# Antibody Fv recognition of a bacterial helix-turn-helix domain protein

The target was a helix-turn-helix domain protein from bacteria.

Target sequence: MSSGAKIKSDSNISLGENIKYFRNIREYSQAYMVKELQLRGCNTTKQSYSKYEKDLAHITATEINAIAEILEIQLDKLFLKKRS

Starting Fv, numbered sequentially along each chain: VH: EVKLHQSGAELVNPGASVKISCKAPGYTDPNFLLEWVKQRPGHGLEWIGEIEPYFDVINYNEKFKDKATFTADTSSNTAYMQLSSLTSDDSAVYYCAKGPNHYWGQGTTVTVSS VL: DIELTQSPSSMYASLGERVTITCKASQDARIVLNWFQQKPGKSPKTLIYHTDKLKDGVPSRFSGSGSGQDYSLIISSLEFEDMGIYYCLQAREYPRTFGGGTKLELK

Folding the sequences together gives this model.
């Protein structure tokens, strides 16, 4: 089920950079994001979330959707192309 | 200390429109979220909505979606709120604030003549 | 919408007194609750964000606490400059909503 499917950043799209940007405009801590993800039933840890923002770990589809909900953005904003 | 600078007071006729400006240093900062707030004497504070001009994220309070329109000019570091179809209920002080409400503009008084 | 109910609506307090102002949310605000001070003729000034985080430059006599639906602003020892109106704001959901305000006057 969720163990097989994950989404990763590539040379054109950094999920981590986009997540970090929208977290910072809300001034949420990473700890806040982890707590909110866990409340939504995600198995996210402090360690895995930190890696997500650095593009060092793949993210489940469920986690990406929950992140967009927490950050109060449309999902497509997480897939914006890397800026210069 | 106020770091956002708003345009001056407006006296307008019913049915007209008014455009309020809000200028901030570092508007091109990718962490810039601007919020608009209405304050009437005896009615407290009301959140009108927000704009993030870098990625063009705009959210309106449903109560104000047909009243207020947000725009921004990133080249001049200026955001705008236009209020349309003005009535006496629109007479208020309007604030811009860098979100999440870190610091506030000095306010713009709009008076709609009766 | 999340409604915020501030208590008291107004109060008198003496210099040096500990002052507590409460903000009760109609739903869980999940700590996304801010406090502002507004003096007559001035724009609001942020004191506390996200329940208990003190904004830079705000005196340490101000503190915040709370969770769920119940939040408080505390002034540990009232000073003359602390007179004004205090507001809470939730930013947990749209629309963002403010409390009705608490007017603090010197006795």
């Amino acid at each position: 089920m969720s163990s097989g499917a994950k989404i990763k950043s590539d040379s054109n799209i950094s999920l981590g950079e986009n997540i970090k940007y929208f977290r910072n405009i809300r001034e949420y801590s990473q700890a806040y994001m982890v707590k909110e993800l866990q409340l939504r039933g995600c198995n996210t840890t402090k360690q895995s979330y930190s890696k997500y923002e650095k593009d060092l770990a793949h993210i489940t589809a469920t986690e990406i959707n929950a992140i967009a909900e927490i950050l109060e953005i449309q999902l497509d904003k997480l897939f914006l192309k890397k800026r210069s | 200390e106020v770091k956002l600078h708003q345009s001056g007071a407006e006296l307008v006729n019913p049915g007209a429109s008014v455009k309020i400006s809000c200028k901030a240093p570092g508007y091109t900062d990718p962490n810039f979220l601007l919020e608009w707030v209405k304050q009437r004497p005896g009615h407290g504070l009301e959140w009108i909505g927000e704009i993030e001009p870098y990625f063009d994220v705009i959210n309106y309070n449903e109560k104000f979606k047909d009243k207020a329109t947000f725009t921004a000019d990133t080249s001049s570091n200026t955001a705008y709120m236009q209020l349309s179809s003005l009535t006496s209920d629109d007479s208020a002080v309007y604030y811009c604030a860098k979100g999440p409400n870190h610091y506030w503009g000095q306010g713009t008084t709009v008076t709609v003549s009766s | 919408d999340i409604e915020l109910t501030q208590s008291p609506s107004s109060m008198y307090a003496s210099l040096g007194e500990r002052v507590t102002i409460t903000c009760k949310a109609s739903q869980d605000a999940r700590i996304v609750l801010n406090w502002f001070q507004q003096k007559p003729g001035k724009s609001p000034k942020t004191l506390i964000y996200h329940t208990d985080k003190l904004k830079d430059g705000v005196p340490s006599r101000f503190s915040g606490s709370g969770s769920g639906q119940d939040y408080s602003l505390i002034i540990s020892s009232l000073e003359f400059e602390d007179m004004g109106i205090y507001y809470c704001l939730q930013a947990r959901e749209y629309p963002r909503t403010f409390g009705g305000g608490t007017k603090l006057e010197l006795k």

Every structure and binding outcome described here was computed, not measured.

## 1. Heavy-chain L33Q and light-chain R30Q

Introduced into the starting design, heavy-chain L33Q and light-chain R30Q produced a large loss in predicted binding. Leu33, in CDR-H1, had only grazed target Ile25 and Arg26. Arg30, in CDR-L1, had formed a salt bridge with target Glu36 and packed against Leu39, though it lay near the like-charged Arg40. The mutant could not be placed reliably on the target, and the loss could not be assigned to either edit.

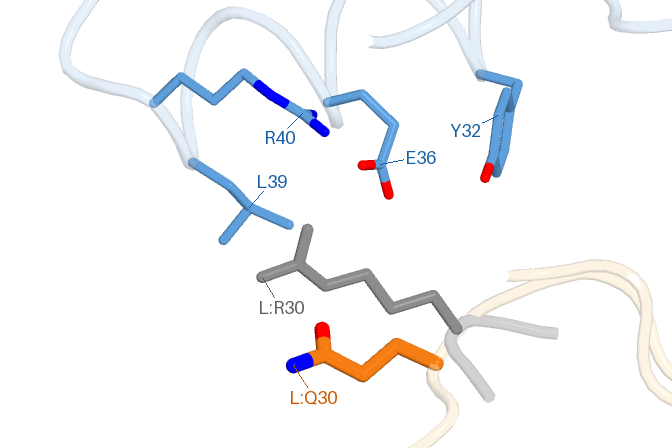
Light-chain R30Q laid onto the starting pose, with the old side chain gray, the new one orange and target Tyr32, Glu36, Leu39 and Arg40 blue. Only one of the repeated predictions is pictured each time, with dashes for its possible hydrogen bonds; some don't hold up in repeat predictions, and the text doesn't count them.

## 2. Light-chain R30L

Light-chain R30L likely disfavored complex formation, according to the model. Leucine lay against target Tyr32, Glu36 and Leu39, trading the salt bridge for packing. Elsewhere, contacts with target Ile25 and Tyr28 appeared, but light-chain Ile31 left target Tyr32 and light-chain Arg96 lost its salt bridge to target Glu72. Giving up both ion pairs may have outweighed the gains.

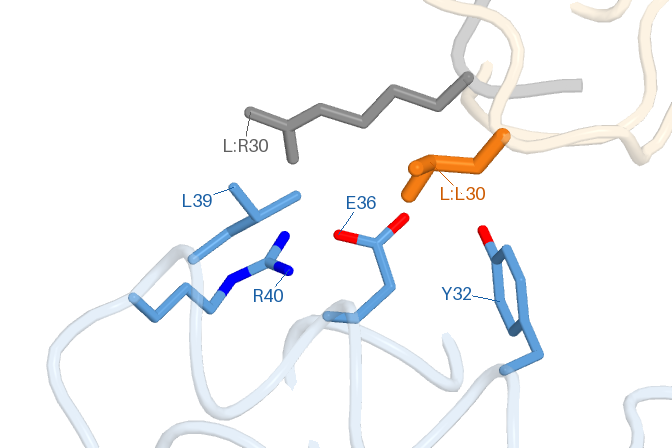
Light-chain R30L beside target Tyr32, Glu36, Leu39 and Arg40.

## 3. Heavy-chain F55Q and light-chain Y94N

Heavy-chain F55Q and light-chain Y94N together made predicted binding stronger. In CDR-H2, Gln55 kept the phenylalanine's packing on target Tyr21, Phe22 and Leu80 and its backbone hydrogen bond to Lys77, but no longer reached Arg83. In CDR-L3, Tyr94 had hydrogen-bonded to target Arg26 and packed on Glu72, whereas Asn94 only brushed Glu72.

Heavy-chain Leu33 and Glu52 now packed on target Ile25, and heavy-chain Asn59 hydrogen-bonded to the backbone of target Glu72. The smaller side chains may have let the heavy chain settle closer, although neither edit was tested alone. Both were carried into the running best.

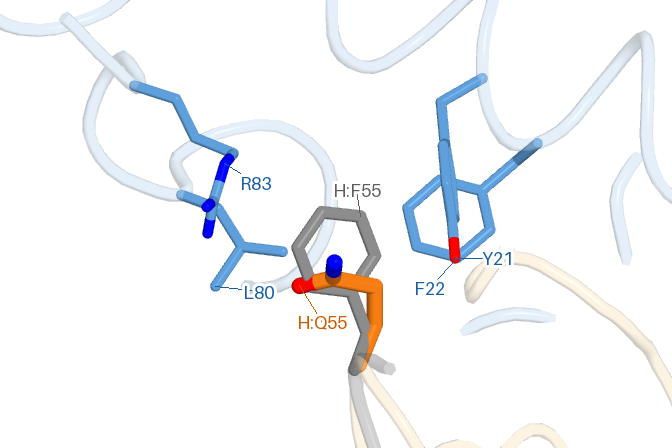
Heavy-chain F55Q beside target Tyr21, Phe22, Leu80 and Arg83.

## 4. Heavy-chain Q55Y

With heavy-chain Q55Y present, the binder's modelled hold on the target loosened sharply. Gln55 had rested on target Tyr21, Phe22 and Leu80, but the tyrosine mutant yielded no dependable pose. The contacts offered no explanation, since the similarly shaped phenylalanine had fitted here in the starting design.

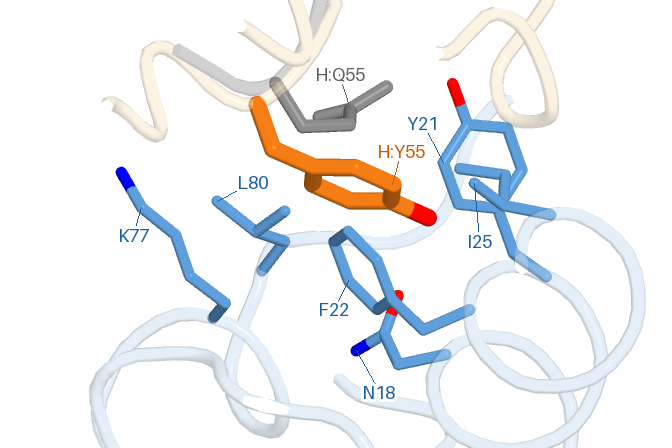
Heavy-chain Q55Y laid onto the running best's pose, near target Tyr21, Phe22, Lys77 and Leu80.

## 5. Light-chain E93M

According to the prediction, the light-chain E93M mutant bound the target better than the running best. Glu93, in CDR-L3, had been in marginal contact with target Glu72, and methionine made no consistent contact at all. The benefit therefore probably came from removing a negative charge near another carboxylate. The edit was carried forward, and the running best now held heavy-chain F55Q and light-chain E93M and Y94N.

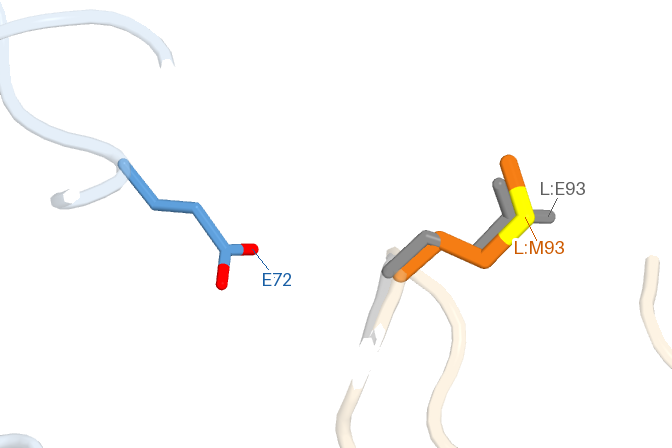
Light-chain E93M near target Glu72.

## 6. Heavy-chain V57T

Introduced into the running best, heavy-chain V57T produced a loss in computed binding. Val57, in CDR-H2, had packed against target Phe22, Ile73 and Lys77. Threonine only skimmed these residues and Glu72. The two side chains are nearly the same shape, so the result suggested that this largely nonpolar patch suited a methyl group better than a hydroxyl, which is costly to strip of water.

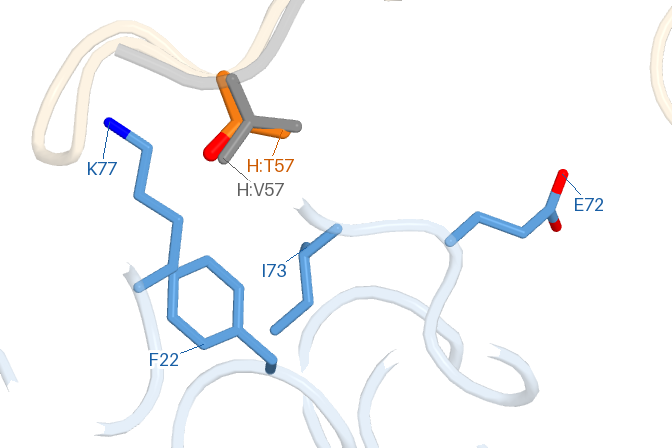
Heavy-chain V57T beside target Phe22, Glu72, Ile73 and Lys77.

## 7. Heavy-chain L33M and light-chain Y49R

In the model, heavy-chain L33M with light-chain Y49R likely disfavored complex formation, and by a wide margin. Met33 kept leucine's packing on target Ile25 and also reached Phe22. Framework Tyr49 had scarcely met target Glu27, while Arg49 packed on and hydrogen-bonded to target Tyr28.

Against these additions, light-chain Ile31 lost target Tyr32, and light-chain His50 lost its hydrogen bond to the backbone of target Glu27. Either edit may have disturbed the neighboring fit, but the contacts did not account for so large a decline.

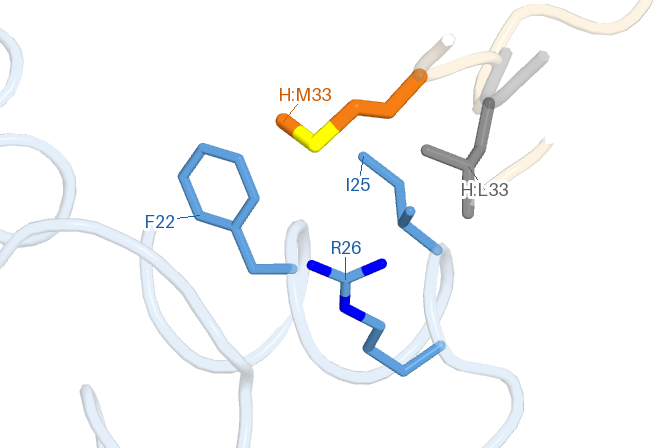
Heavy-chain L33M beside target Phe22, Ile25 and Arg26.

## 8. Heavy-chain Q55Y with Met93 in the light chain

Heavy-chain Q55Y, tried on the updated running best, made predicted binding essentially no different. Tyrosine reproduced glutamine's packing on target Tyr21, Phe22 and Leu80 and its backbone hydrogen bond to Lys77. The site could evidently accommodate the ring, so simple crowding was an unlikely cause of the result in mutant 4. That mutant differed only at light-chain position 93, and the contacts did not explain the discrepancy.

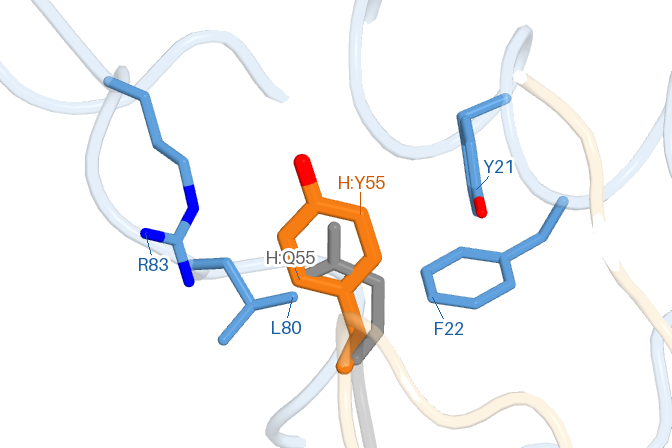
Heavy-chain Q55Y beside target Tyr21, Phe22, Leu80 and Arg83.

## 9. Light-chain R30L on the running best

With light-chain R30L present, the binder's expected grip on the target stayed about the same. Leucine again gave up the salt bridge to target Glu36, packing instead on Tyr32, Lys35, Glu36 and Leu39. Light-chain Ala91 gained a backbone hydrogen bond to target Tyr28, while some packing on target Tyr21, Tyr28 and Tyr32 was lost elsewhere.

Unlike in mutant 2, light-chain Arg92 took over the salt bridge to target Glu36, and light-chain Arg96 kept its own to target Glu72. Preserving both ion pairs may have made leucine tolerable, but the edit was not kept.

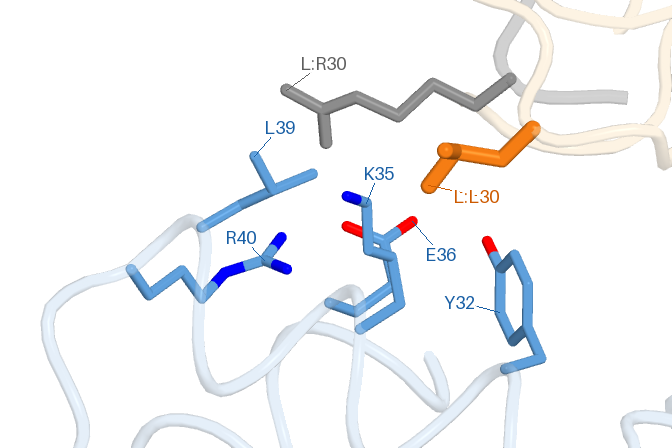
Light-chain R30L beside target Tyr32, Lys35, Glu36, Leu39 and Arg40.

## 10. Heavy-chain V57Y

By the prediction, the heavy-chain V57Y mutant bound far worse than the running best. Valine had nestled against target Phe22, Ile73 and Lys77, whereas with tyrosine no credible complex emerged. The phenol ring was plausibly too large for this space. Taken with V57T, the result pointed to a need for a side chain both compact and nonpolar.

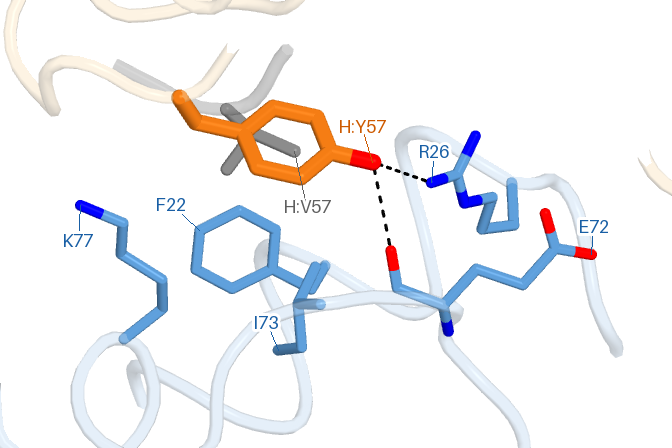
Heavy-chain V57Y with target Phe22, Glu72, Ile73 and Lys77.

## 11. Heavy-chain P100N and light-chain M93R

Introduced into the running best, heavy-chain P100N and light-chain M93R produced no net change in predicted binding. In CDR-H3, Asn100 retained proline's packing on target Glu27 and added a hydrogen bond to the backbone of Ile25. Arg93, replacing a methionine with no lasting contact, brought a positive charge near target Arg40.

The light chain also gained backbone hydrogen bonds to target Tyr28, and its Arg30 replaced Ile31 against target Tyr32. Added bonds and repulsion may have cancelled, or each may have mattered little. Neither edit was retained.

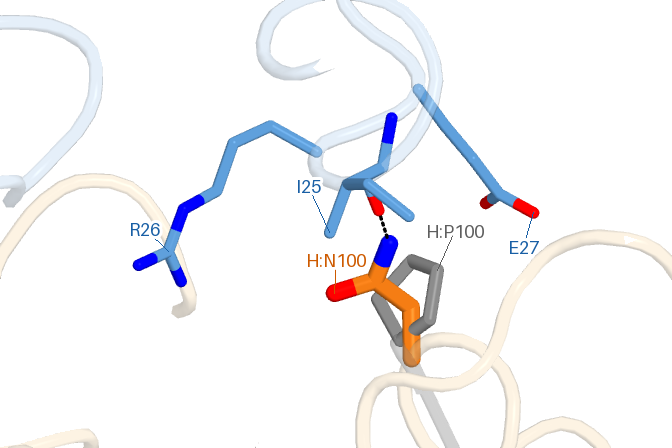
Heavy-chain P100N beside target Ile25, Arg26 and Glu27.

## 12. Heavy-chain N31V and Q55Y

Heavy-chain N31V with Q55Y likely left complex formation unaffected in the model. In CDR-H1, Asn31 had packed on target Asn24 and Ile25, and valine kept only Ile25. Tyr55 preserved glutamine's contacts and this time also packed on and hydrogen-bonded to target Arg83. Since Q55Y alone had been neutral on this background, neither the Asn24 nor the Arg83 contact appeared decisive. The running best was unchanged.

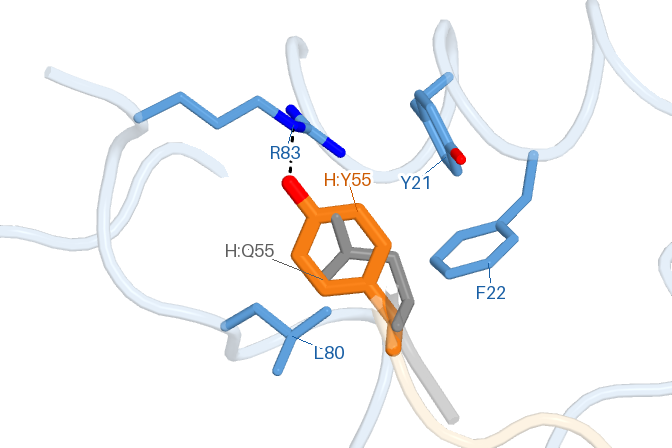
Heavy-chain Q55Y beside target Tyr21, Phe22, Leu80 and Arg83.

## 13. Heavy-chain V57Y and G99L

Heavy-chain V57Y and G99L made computed binding much weaker. Val57 had packed on target Phe22, Ile73 and Lys77, while Gly99, in CDR-H3, had lightly touched target Ile25 and Glu27. With both enlarged, the binder found no well-defined position. V57Y alone had done the same, so this mutant revealed little about leucine at position 99.

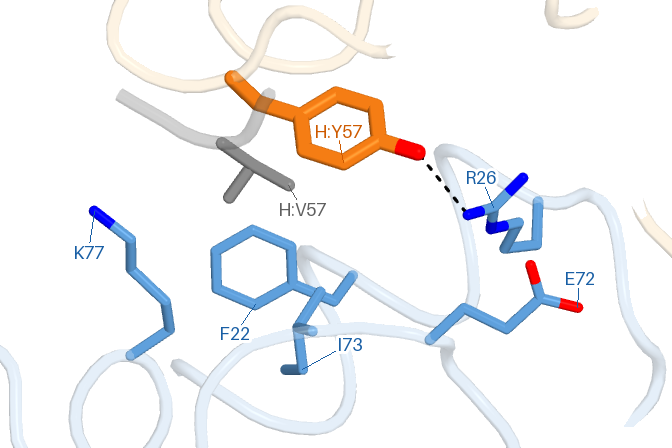
Heavy-chain V57Y with target Phe22, Arg26, Ile73 and Lys77.

## 14. Heavy-chain P30V and light-chain R96E

With heavy-chain P30V and light-chain R96E present, the binder's predicted hold loosened greatly. Pro30, in CDR-H1, had only grazed target Tyr21. Valine made no regular contact, and neighboring Asn31 packed on that tyrosine instead.

Arg96, in CDR-L3, had formed a salt bridge with target Glu72 despite lying near target Arg26. Glu96 lost that bridge and formed none with Arg26, which it hardly reached. Charge reversal seemed the likelier cause, though an effect of removing the proline could not be excluded.

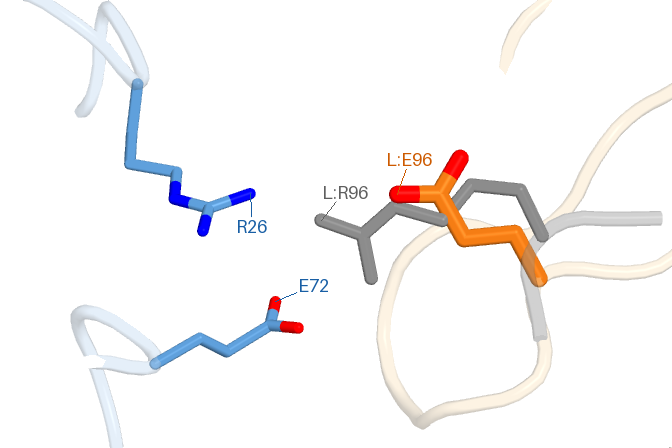
Light-chain R96E near target Arg26 and Glu72.

## 15. Light-chain A91Y

According to the prediction, the light-chain A91Y mutant bound about as well as the running best. Ala91, in CDR-L3, had made only slight contact with target Tyr28 and Glu72. Tyrosine packed on Tyr28 and made a backbone hydrogen bond to it.

Within the light chain, Arg92 gained a salt bridge to target Glu36, Arg30 shifted from target Leu39 toward Tyr32 and Lys35, and Ile31 lost target Tyr32. The ring seemed to redistribute contacts without net benefit, and the edit was not adopted.

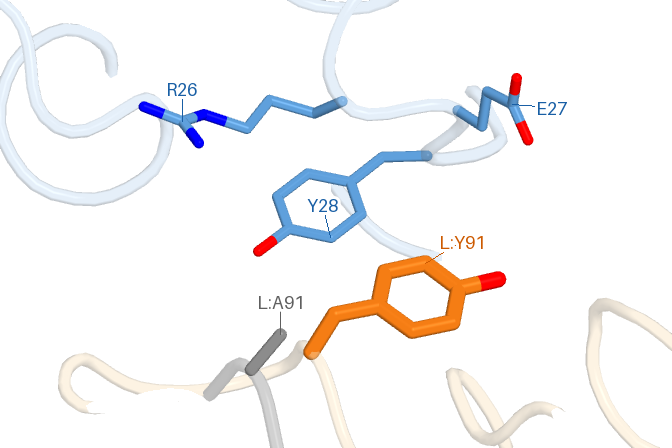
Light-chain A91Y beside target Arg26, Glu27 and Tyr28.

## The overall best design

The best design was mutant 5, which combined heavy-chain F55Q with light-chain E93M and Y94N. Its interface was modelled with confidence, and it was predicted to bind far better than the starting design.

Its sequence: VH: EVKLHQSGAELVNPGASVKISCKAPGYTDPNFLLEWVKQRPGHGLEWIGEIEPYQDVINYNEKFKDKATFTADTSSNTAYMQLSSLTSDDSAVYYCAKGPNHYWGQGTTVTVSS VL: DIELTQSPSSMYASLGERVTITCKASQDARIVLNWFQQKPGKSPKTLIYHTDKLKDGVPSRFSGSGSGQDYSLIISSLEFEDMGIYYCLQARMNPRTFGGGTKLELK

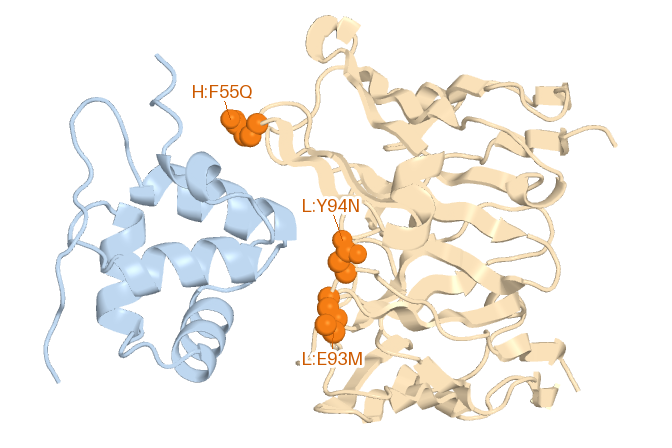
The whole complex, with the target pale blue, the binder pale orange and side chains that differ from the start as orange spheres.

## What this target wants from a binder

The predictions favored a heavy chain fitted closely against target Tyr21, Phe22 and Ile25. Position 57 called for a compact nonpolar side chain, with valine preferred to threonine or tyrosine. Position 55 accepted glutamine or, in the best background, tyrosine, with its backbone bonded to target Lys77. Leu33 and Glu52 packed on target Ile25, and Glu52 also hydrogen-bonded to target Tyr21.

Around target Glu72, the predictions favored keeping light-chain Arg96, removing the acid at light-chain position 93, and pairing light-chain Asn94 with heavy-chain Gln55. Target Glu36 appeared to want an arginine partner, from light-chain position 30 or 92. The best design also paired heavy-chain Glu50 with target Arg26, and set heavy-chain Pro100 and His102 and light-chain Ile31, Val32 and His50 against target Glu27, Tyr28 and Tyr32, although most of these were never varied.

The predictions argued against polarity or bulk at heavy-chain position 57 and against acidic residues near target Glu72. Both double mutants that replaced heavy-chain Leu33 fared badly, though its own share was unknown. Extra contacts with target Tyr28 or Arg83 brought no predicted advantage.